Changes to an antibody Fv against a putative carbohydrate-binding module

The surface covered by the binder was a stretch of beta strands and neighbouring loops, rich in threonine and serine, with several aliphatic side chains and a few charged ones. It belonged to an Anaerocolumna protein containing a glycosyl hydrolase family 98 putative carbohydrate-binding module, and the sequence used may be one domain of that protein.

Target sequence: MERTQLLFRTAPGSQALSGGTTTTLTSDFPNGIAVFHYPIIRILFGNRTSSGSSVTFNLIMLQGPELIGRLDSVTLSPGESFTRTYEVPGLALIIDASNNGTSDSYVDAFLYGFGPNKDWNC

Starting Fv: VH: EVQLQQSGAEIVRSGASVKLSCAASGFYIFLLHIHWVKQRPEQGLEWIGWIRPLQDDIAYAPKFQGKATMTADTSSNTAYLQLSRLTSEDTAVYFCNGLLNTANGGLYRYWGQGTTLTVSS VL: DVLMTQTPLSLPVSLGDQASISCRSSQSLSNDDGTNYLEWYLQKPGQSPKLLIYKASNRDSGVPDRFSGSGSGTDFTLKISRVEAEDLGVYYCFQTFTKRPTFGGGTKLEIK

The predicted pose of the binder on its target:
Amino acid sequence: MERTQLLFRTAPGSQALSGGTTTTLTSDFPNGIAVFHYPIIRILFGNRTSSGSSVTFNLIMLQGPELIGRLDSVTLSPGESFTRTYEVPGLALIIDASNNGTSDSYVDAFLYGFGPNKDWNC
Amino acid sequence: EVQLQQSGAEIVRSGASVKLSCAASGFYIFLLHIHWVKQRPEQGLEWIGWIRPLQDDIAYAPKFQGKATMTADTSSNTAYLQLSRLTSEDTAVYFCNGLLNTANGGLYRYWGQGTTLTVSS
Amino acid sequence: DVLMTQTPLSLPVSLGDQASISCRSSQSLSNDDGTNYLEWYLQKPGQSPKLLIYKASNRDSGVPDRFSGSGSGTDFTLKISRVEAEDLGVYYCFQTFTKRPTFGGGTKLEIK
């Protein structure tokens, strides 16, 4: 039996990304989103049909104060979505998004954790 | 409490190279676009380039292509600007600036205190 | 690269005056939805630049409301409704629309 937890989402509605910029979507969490309780995570990324440009999402893994590296990099054209499940050995995740063009794009990002459906680590 | 601390003043001979540093505290440097800005005595601001350390993503102003080299070390949370083949035209204050774009189109700009470079003959 | 032209080069004022500084770009700084990628900075003597305005009209956190930015496309203005001593220094516009940002030449705000 597995527990599903929403760990992070972009603000309700779509997140605007200025053309040509890289935005840290998890910026309200300066140490990243804690994932060490969840051996498995899933992401859902979307680039809205109303977007002007493709967007590259980066999923970045931290181990304490150290950057471990980029766990994944996904480029979506307007109207595309993406989901993937990861085994995550790190402590925290950061999500950023790069708008690859000069027009604004509108994105959604969700991060779910899947842990044991048991609370012996609480 | 985010701070960018730059290395101390440098006096360097014409023709040499120098490596200036910009150390971040209170935040991960790899989340920033690190800009470098030059200001000659009694002159305006000149943009040198930016680097985003995680992605090895870099842009230079044409004037500084071949003159400046930007790098970063994520383990020491420090960005570097190396200047080569120094001349009197390189005598200036050099600033680092960290850009963080946030959700809903906001941003933060964090400035280092500047490093004075003097190139002697 | 985008050329940024500021006027005037020097703006002498008395404390309490209104001040207006112009910035013109060699190309539009507007994206398709009308967002203008222009920042205004103040640099006081011996200090690092400080962000005042981003995206042409948004005040940075902690910036007094006597500062206002306006304009679009290629023409931008920074206004100071009542100049105080702490406002003296050099003002720069800075375009962030292109991959290679560029500064304007600066406008020195000084006491008559």

All structures and effects on binding were computed, and none was measured in the lab. Binder residues carry H: or L: for the heavy or light chain, and target residues have no prefix. Numbering is sequential along each chain.

The first candidate carried H:T102Y in CDR-H3, which was predicted to diminish binding. Neither it nor the starting Fv could be placed reliably on the target, so no contact explained the result, and the threonine stayed.

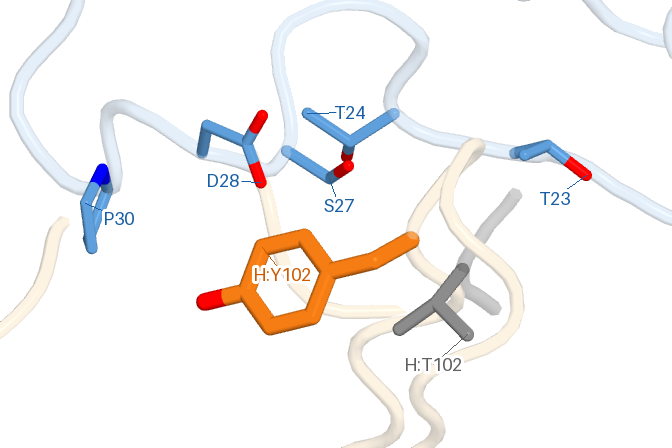
H:T102Y is shown with T24, S27 and P30, the old side chain in gray, the new one in orange and target residues in blue. In every panel, a dashed line is a polar contact in that particular model; the text follows the consensus of the predictions, so the two can differ.

Next came H:L54V in CDR-H2, and predicted affinity increased. The Fv now took up a defined position, with the valine against I60. A shorter hydrophobic side chain may have fitted this strand more easily, although the leucine had no dependable placement for comparison. This became the best design so far.

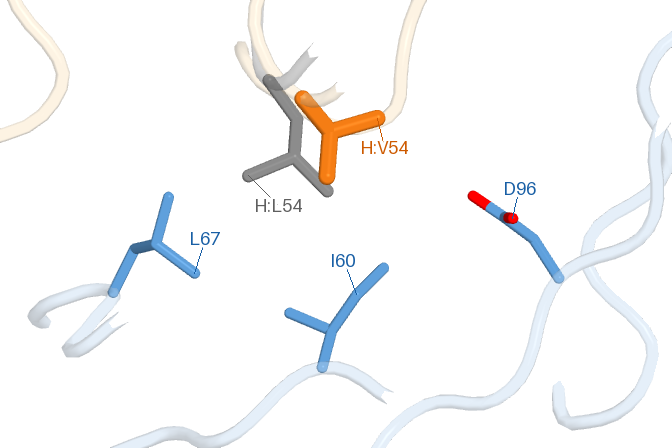
H:L54V is shown with I60, L67 and D96.

Adding H:Q55E in CDR-H2 with L:N31R and L:D32E in CDR-L1 improved the modelled interface. H:E55 kept the glutamine's hydrogen bond to S98 and added one to N58. L:R31 traded a bond to D104 for packing and a backbone bond at G19, while L:E32 held S103 as the aspartate had. In CDR-H1, H:Y28 shifted from G64, P65 and I94 toward I68, and H:F30 gained I68 and G69. The gains apparently outweighed having like charges close together, H:E55 near D96 and L:E32 near D104. All three changes were kept.

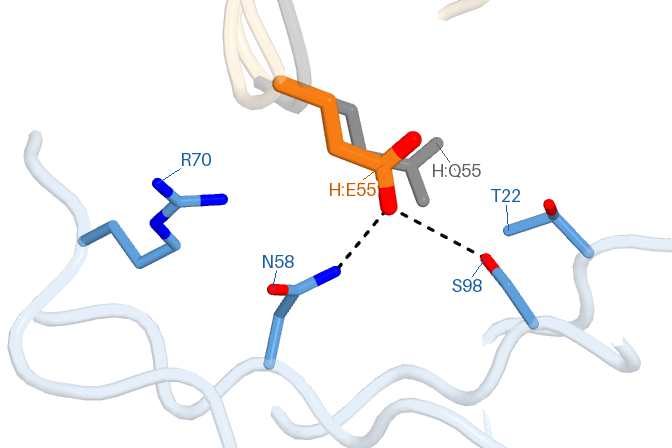
H:Q55E is shown with N58, R70 and S98.

H:L31I in CDR-H1 was predicted to be beneficial and was also kept. The leucine had touched I60, I68 and I94; the isoleucine gave up I68, while H:V54 gained contact with N58 and H:L100 with T24. Moving the branch nearer the backbone probably let neighbouring loops settle while preserving the hydrophobic match.

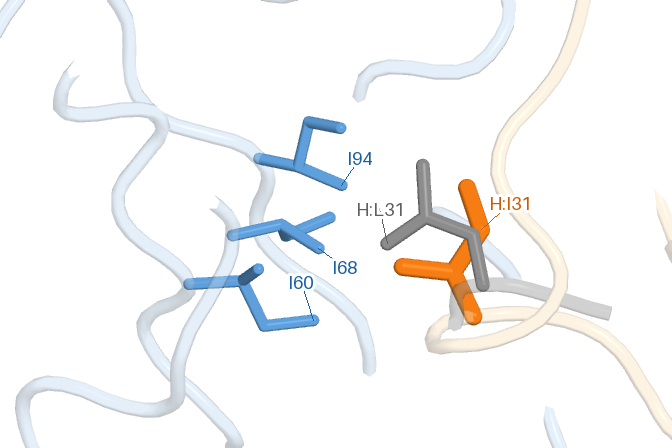
H:L31I is shown with I60, I68 and I94.

With H:A103P in CDR-H3, predicted affinity decreased. The alanine's backbone had hydrogen-bonded to Q15 and S27. Proline retained the Q15 bond and the L25 contact and added packing against T23, but lost the S27 bond, plausibly because it has no amide hydrogen. H:Y28 also lost a bond to the P65 backbone, and H:V54 left N58. The candidate was set aside.

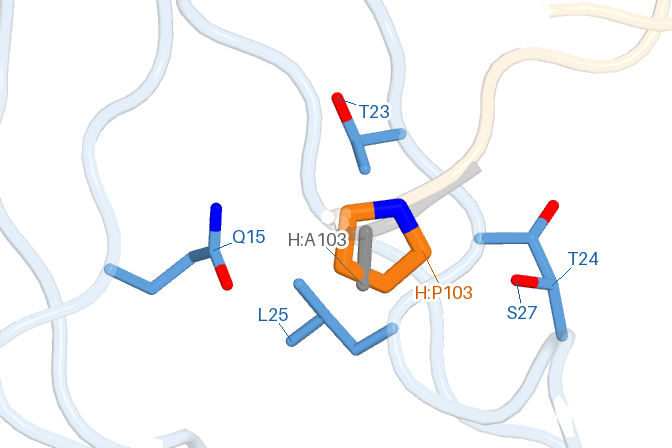
H:A103P is shown with Q15, T23, L25 and S27.

The combination of H:F30G, H:P53H and L:Y37F was predicted to boost binding. Glycine gave up the phenylalanine's packing against I60, I68, G69 and R70, and only grazed L67. L:F37 stayed on T21 but, lacking the hydroxyl, lost S18, and neither residue at H:53 engaged the target steadily. Meanwhile H:F27 reached P30, H:Y28 moved from I68 back to G64 and P65, and H:I31 left I60. Removing the ring may have let CDR-H1 reseat, but no change was tested alone. All three went forward.

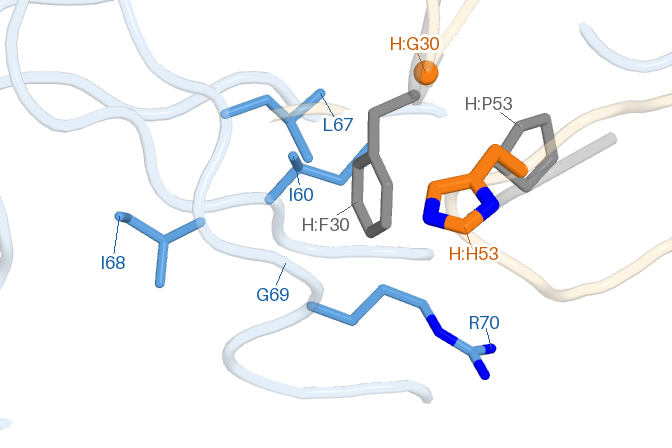
H:F30G and H:P53H are shown with I60, L67, I68 and R70.

The next candidate combined H:E55Y, H:T102I and L:R31S, and predicted affinity fell sharply. The old residues had bonded to N58, rested on S27 and bonded to the G19 backbone, respectively. With all three replaced, the Fv had no reliable placement, so the damage could not be assigned. None was kept.

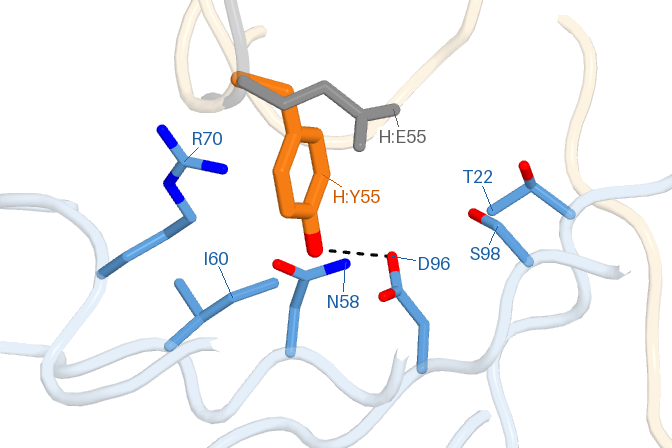
H:E55Y is shown with N58, I60, D96 and S98.

H:L100V, H:N101G and H:T102S, all in CDR-H3, were together predicted to be strongly deleterious and were dropped. The leucine had lain against T24 and the threonine against S27, while the asparagine bonded to the T22 backbone and paired its own backbone with that of T24. The candidate could not be docked with confidence. Smaller side chains and a flexible glycine may have loosened this strand-like pairing.

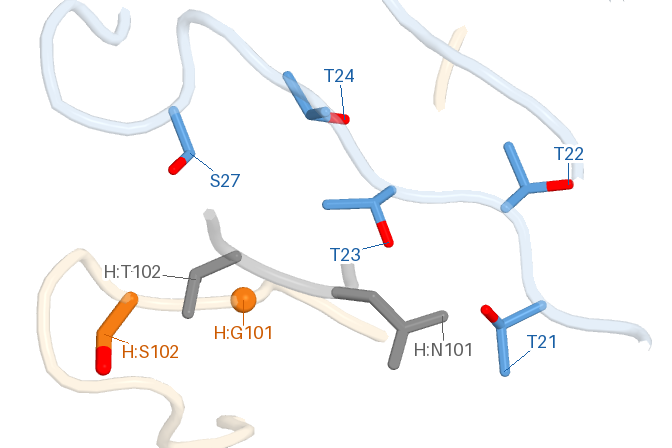
H:N101G and H:T102S are laid onto the earlier design's pose, with T22, T24 and S27.

With H:E55Y, H:L100I and L:T35S, the modelled interface deteriorated greatly. The tyrosine packed against N58, I60 and D96 and bonded to D96, but the glutamate's bond to N58 was gone, as was that from the H:V54 backbone to R70. H:I100 scarcely reached T24, and L:S35 lost a marginal contact with S18. The ring may have displaced CDR-H2, though poorer packing at T24 could equally have mattered. The best design so far stood.

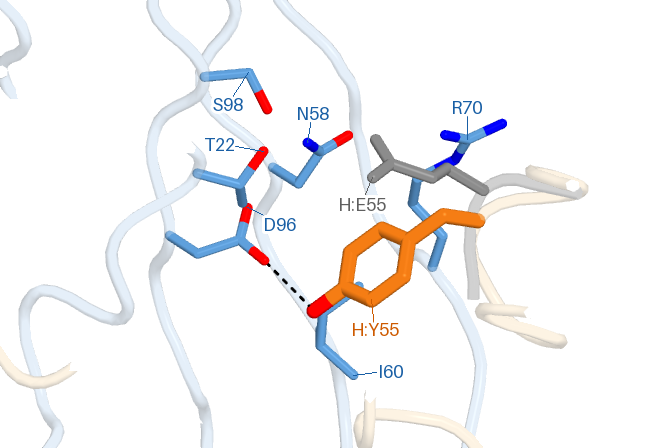
H:E55Y is shown with N58, I60, R70 and D96.

H:D57K, H:A103P and L:D33A were then tried together, and predicted affinity rose. L:A33 gave up hydrogen bonds to S18 and D104, but the change also removed a carboxylate from beside the acidic D104. H:P103 kept L25 without the alanine's backbone bonds, and H:57 made no lasting contact before or after. H:I31 gained I60 and L67, and H:V54 shifted its packing from R70 to L67. Since the proline alone had been unfavorable in an earlier background, relief of charge repulsion was a plausible but unproven explanation. All three were carried forward.

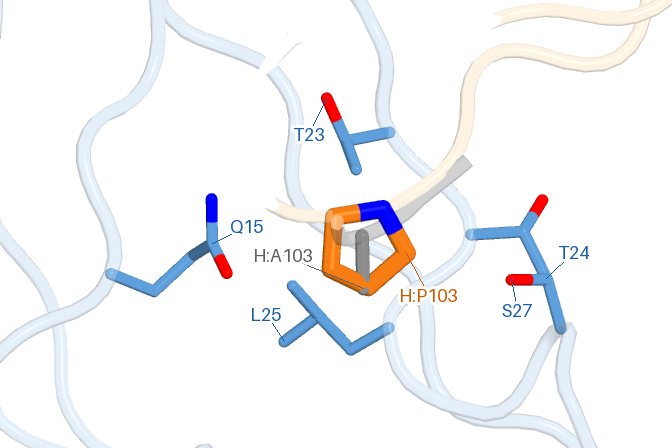
H:A103P is shown with Q15, L25 and S27.

H:Y28F, H:I31R and H:E55H were predicted to diminish binding severely. Without its hydroxyl, H:F28 lost the bond to the G64 backbone, and it left E66 and L67. H:R31 kept I94 and bonded to the P30 backbone but abandoned I60 and L67, suggesting that a charge suited this aliphatic patch poorly. H:H55 touched D96 instead of bonding to N58, and H:T74 lost L67. New CDR-H3 contacts with Q15 and A16 did not compensate, and the candidate was discarded.

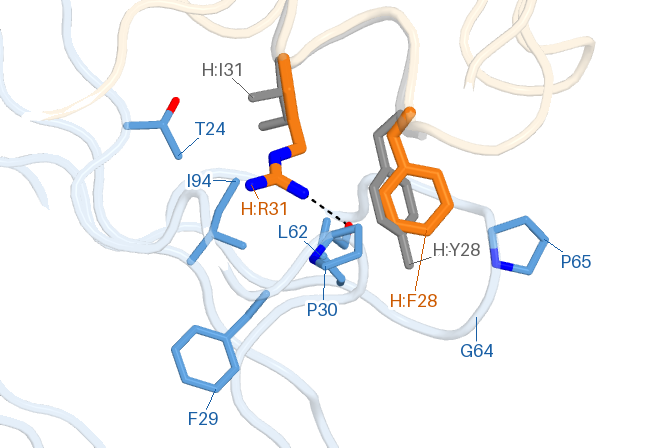
H:Y28F and H:I31R are shown with P30, L62, G64 and I94.

For H:K57D, H:P103G and L:E32D, the prediction was weaker binding. Glycine exchanged packing on L25 for a backbone bond to Q15, L:D32 still held S103, and H:D57, like the lysine, had no stable partner. H:I31 lost I60 and L67, so reduced hydrophobic contact may have been the cost. These changes were not kept.

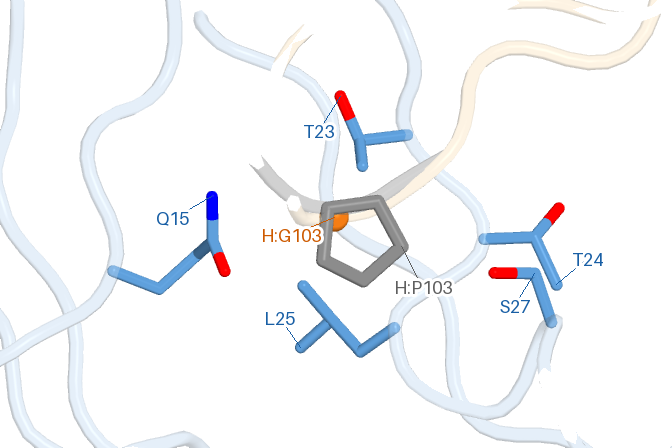
H:P103G is shown with Q15, L25 and S27.

With H:Y28W, H:G30L and L:A33G, predicted affinity decreased. Tryptophan kept L62 but lost the tyrosine's hold on G64 through L67, and both it and H:L30 lay against I68. L:G33, like the alanine, only brushed D104. H:I31 lost I60, and both it and H:V54 lost L67, as though the added bulk had pushed them away. This candidate was also dropped.

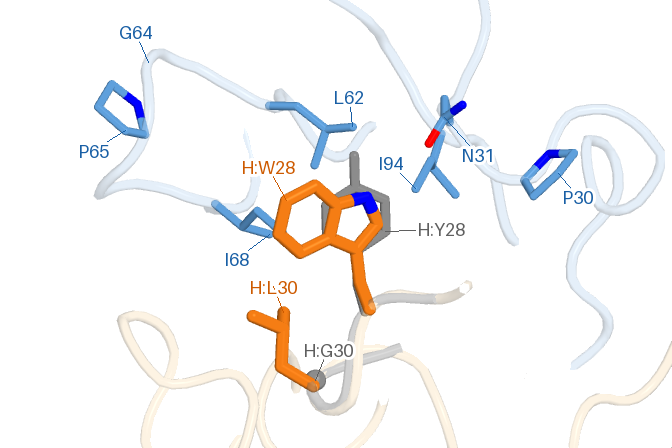
H:Y28W and H:G30L are shown with L62, G64, P65 and I68.

H:R52L in CDR-H2 was predicted to be strongly deleterious and was rejected. The arginine had formed a salt bridge with D96; the leucine found no steady partner, and the Fv adopted a different pose. That charge pair probably helped set the binder's orientation.

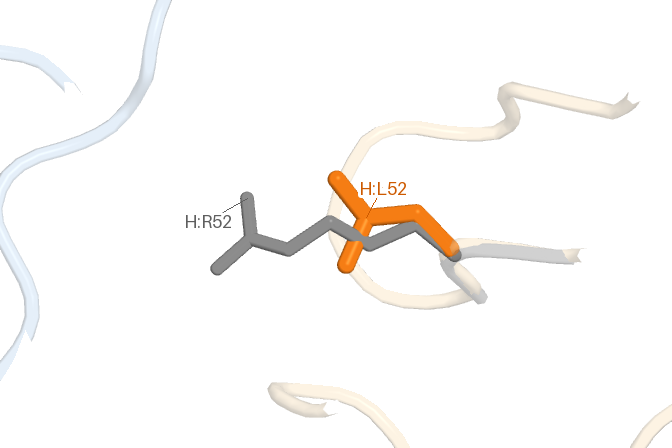
H:R52L is shown with the old binder laid onto the new pose and no target residue near enough to draw.

The best design overall was the candidate that added H:D57K, H:A103P and L:D33A, with a confidently modelled interface and predicted binding far better than at the start.

Final Fv: VH: EVQLQQSGAEIVRSGASVKLSCAASGFYIGILHIHWVKQRPEQGLEWIGWIRHVEDKIAYAPKFQGKATMTADTSSNTAYLQLSRLTSEDTAVYFCNGLLNTPNGGLYRYWGQGTTLTVSS VL: DVLMTQTPLSLPVSLGDQASISCRSSQSLSREAGTNFLEWYLQKPGQSPKLLIYKASNRDSGVPDRFSGSGSGTDFTLKISRVEAEDLGVYYCFQTFTKRPTFGGGTKLEIK

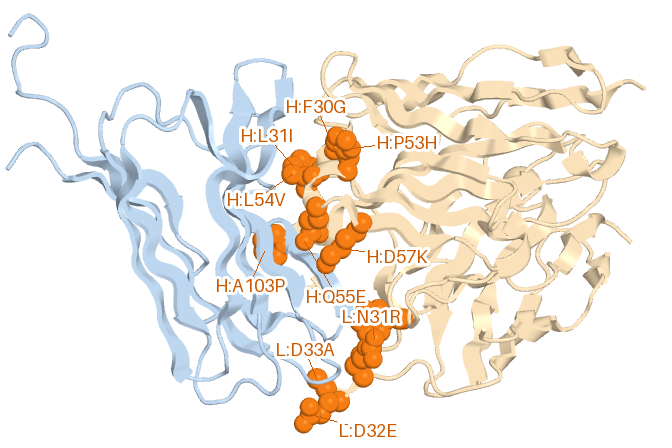
The final complex is shown with the target in pale blue, the binder in pale orange and side chains that differ from the start as orange spheres.

The predictions favored an interface carried mainly by the heavy chain. Compact aliphatic residues, H:I31 and H:V54, covered the patch formed by I60, L67 and I94, and H:R52 supplied a positive charge for D96; single changes supported each of these. Grouped changes pointed less directly to tyrosine at H:28 for the G64 loop, glycine at H:30, glutamate at H:55 for N58, and leucine, asparagine and threonine at H:100 to H:102 along T22 to S27. The light chain added hydrogen bonds from L:R31 to G19 and from L:E32 to S103. The predictions disfavored losing the salt bridge, along with combinations that added bulk or charge to CDR-H1, put an aromatic ring at H:55 or trimmed the side chains of CDR-H3.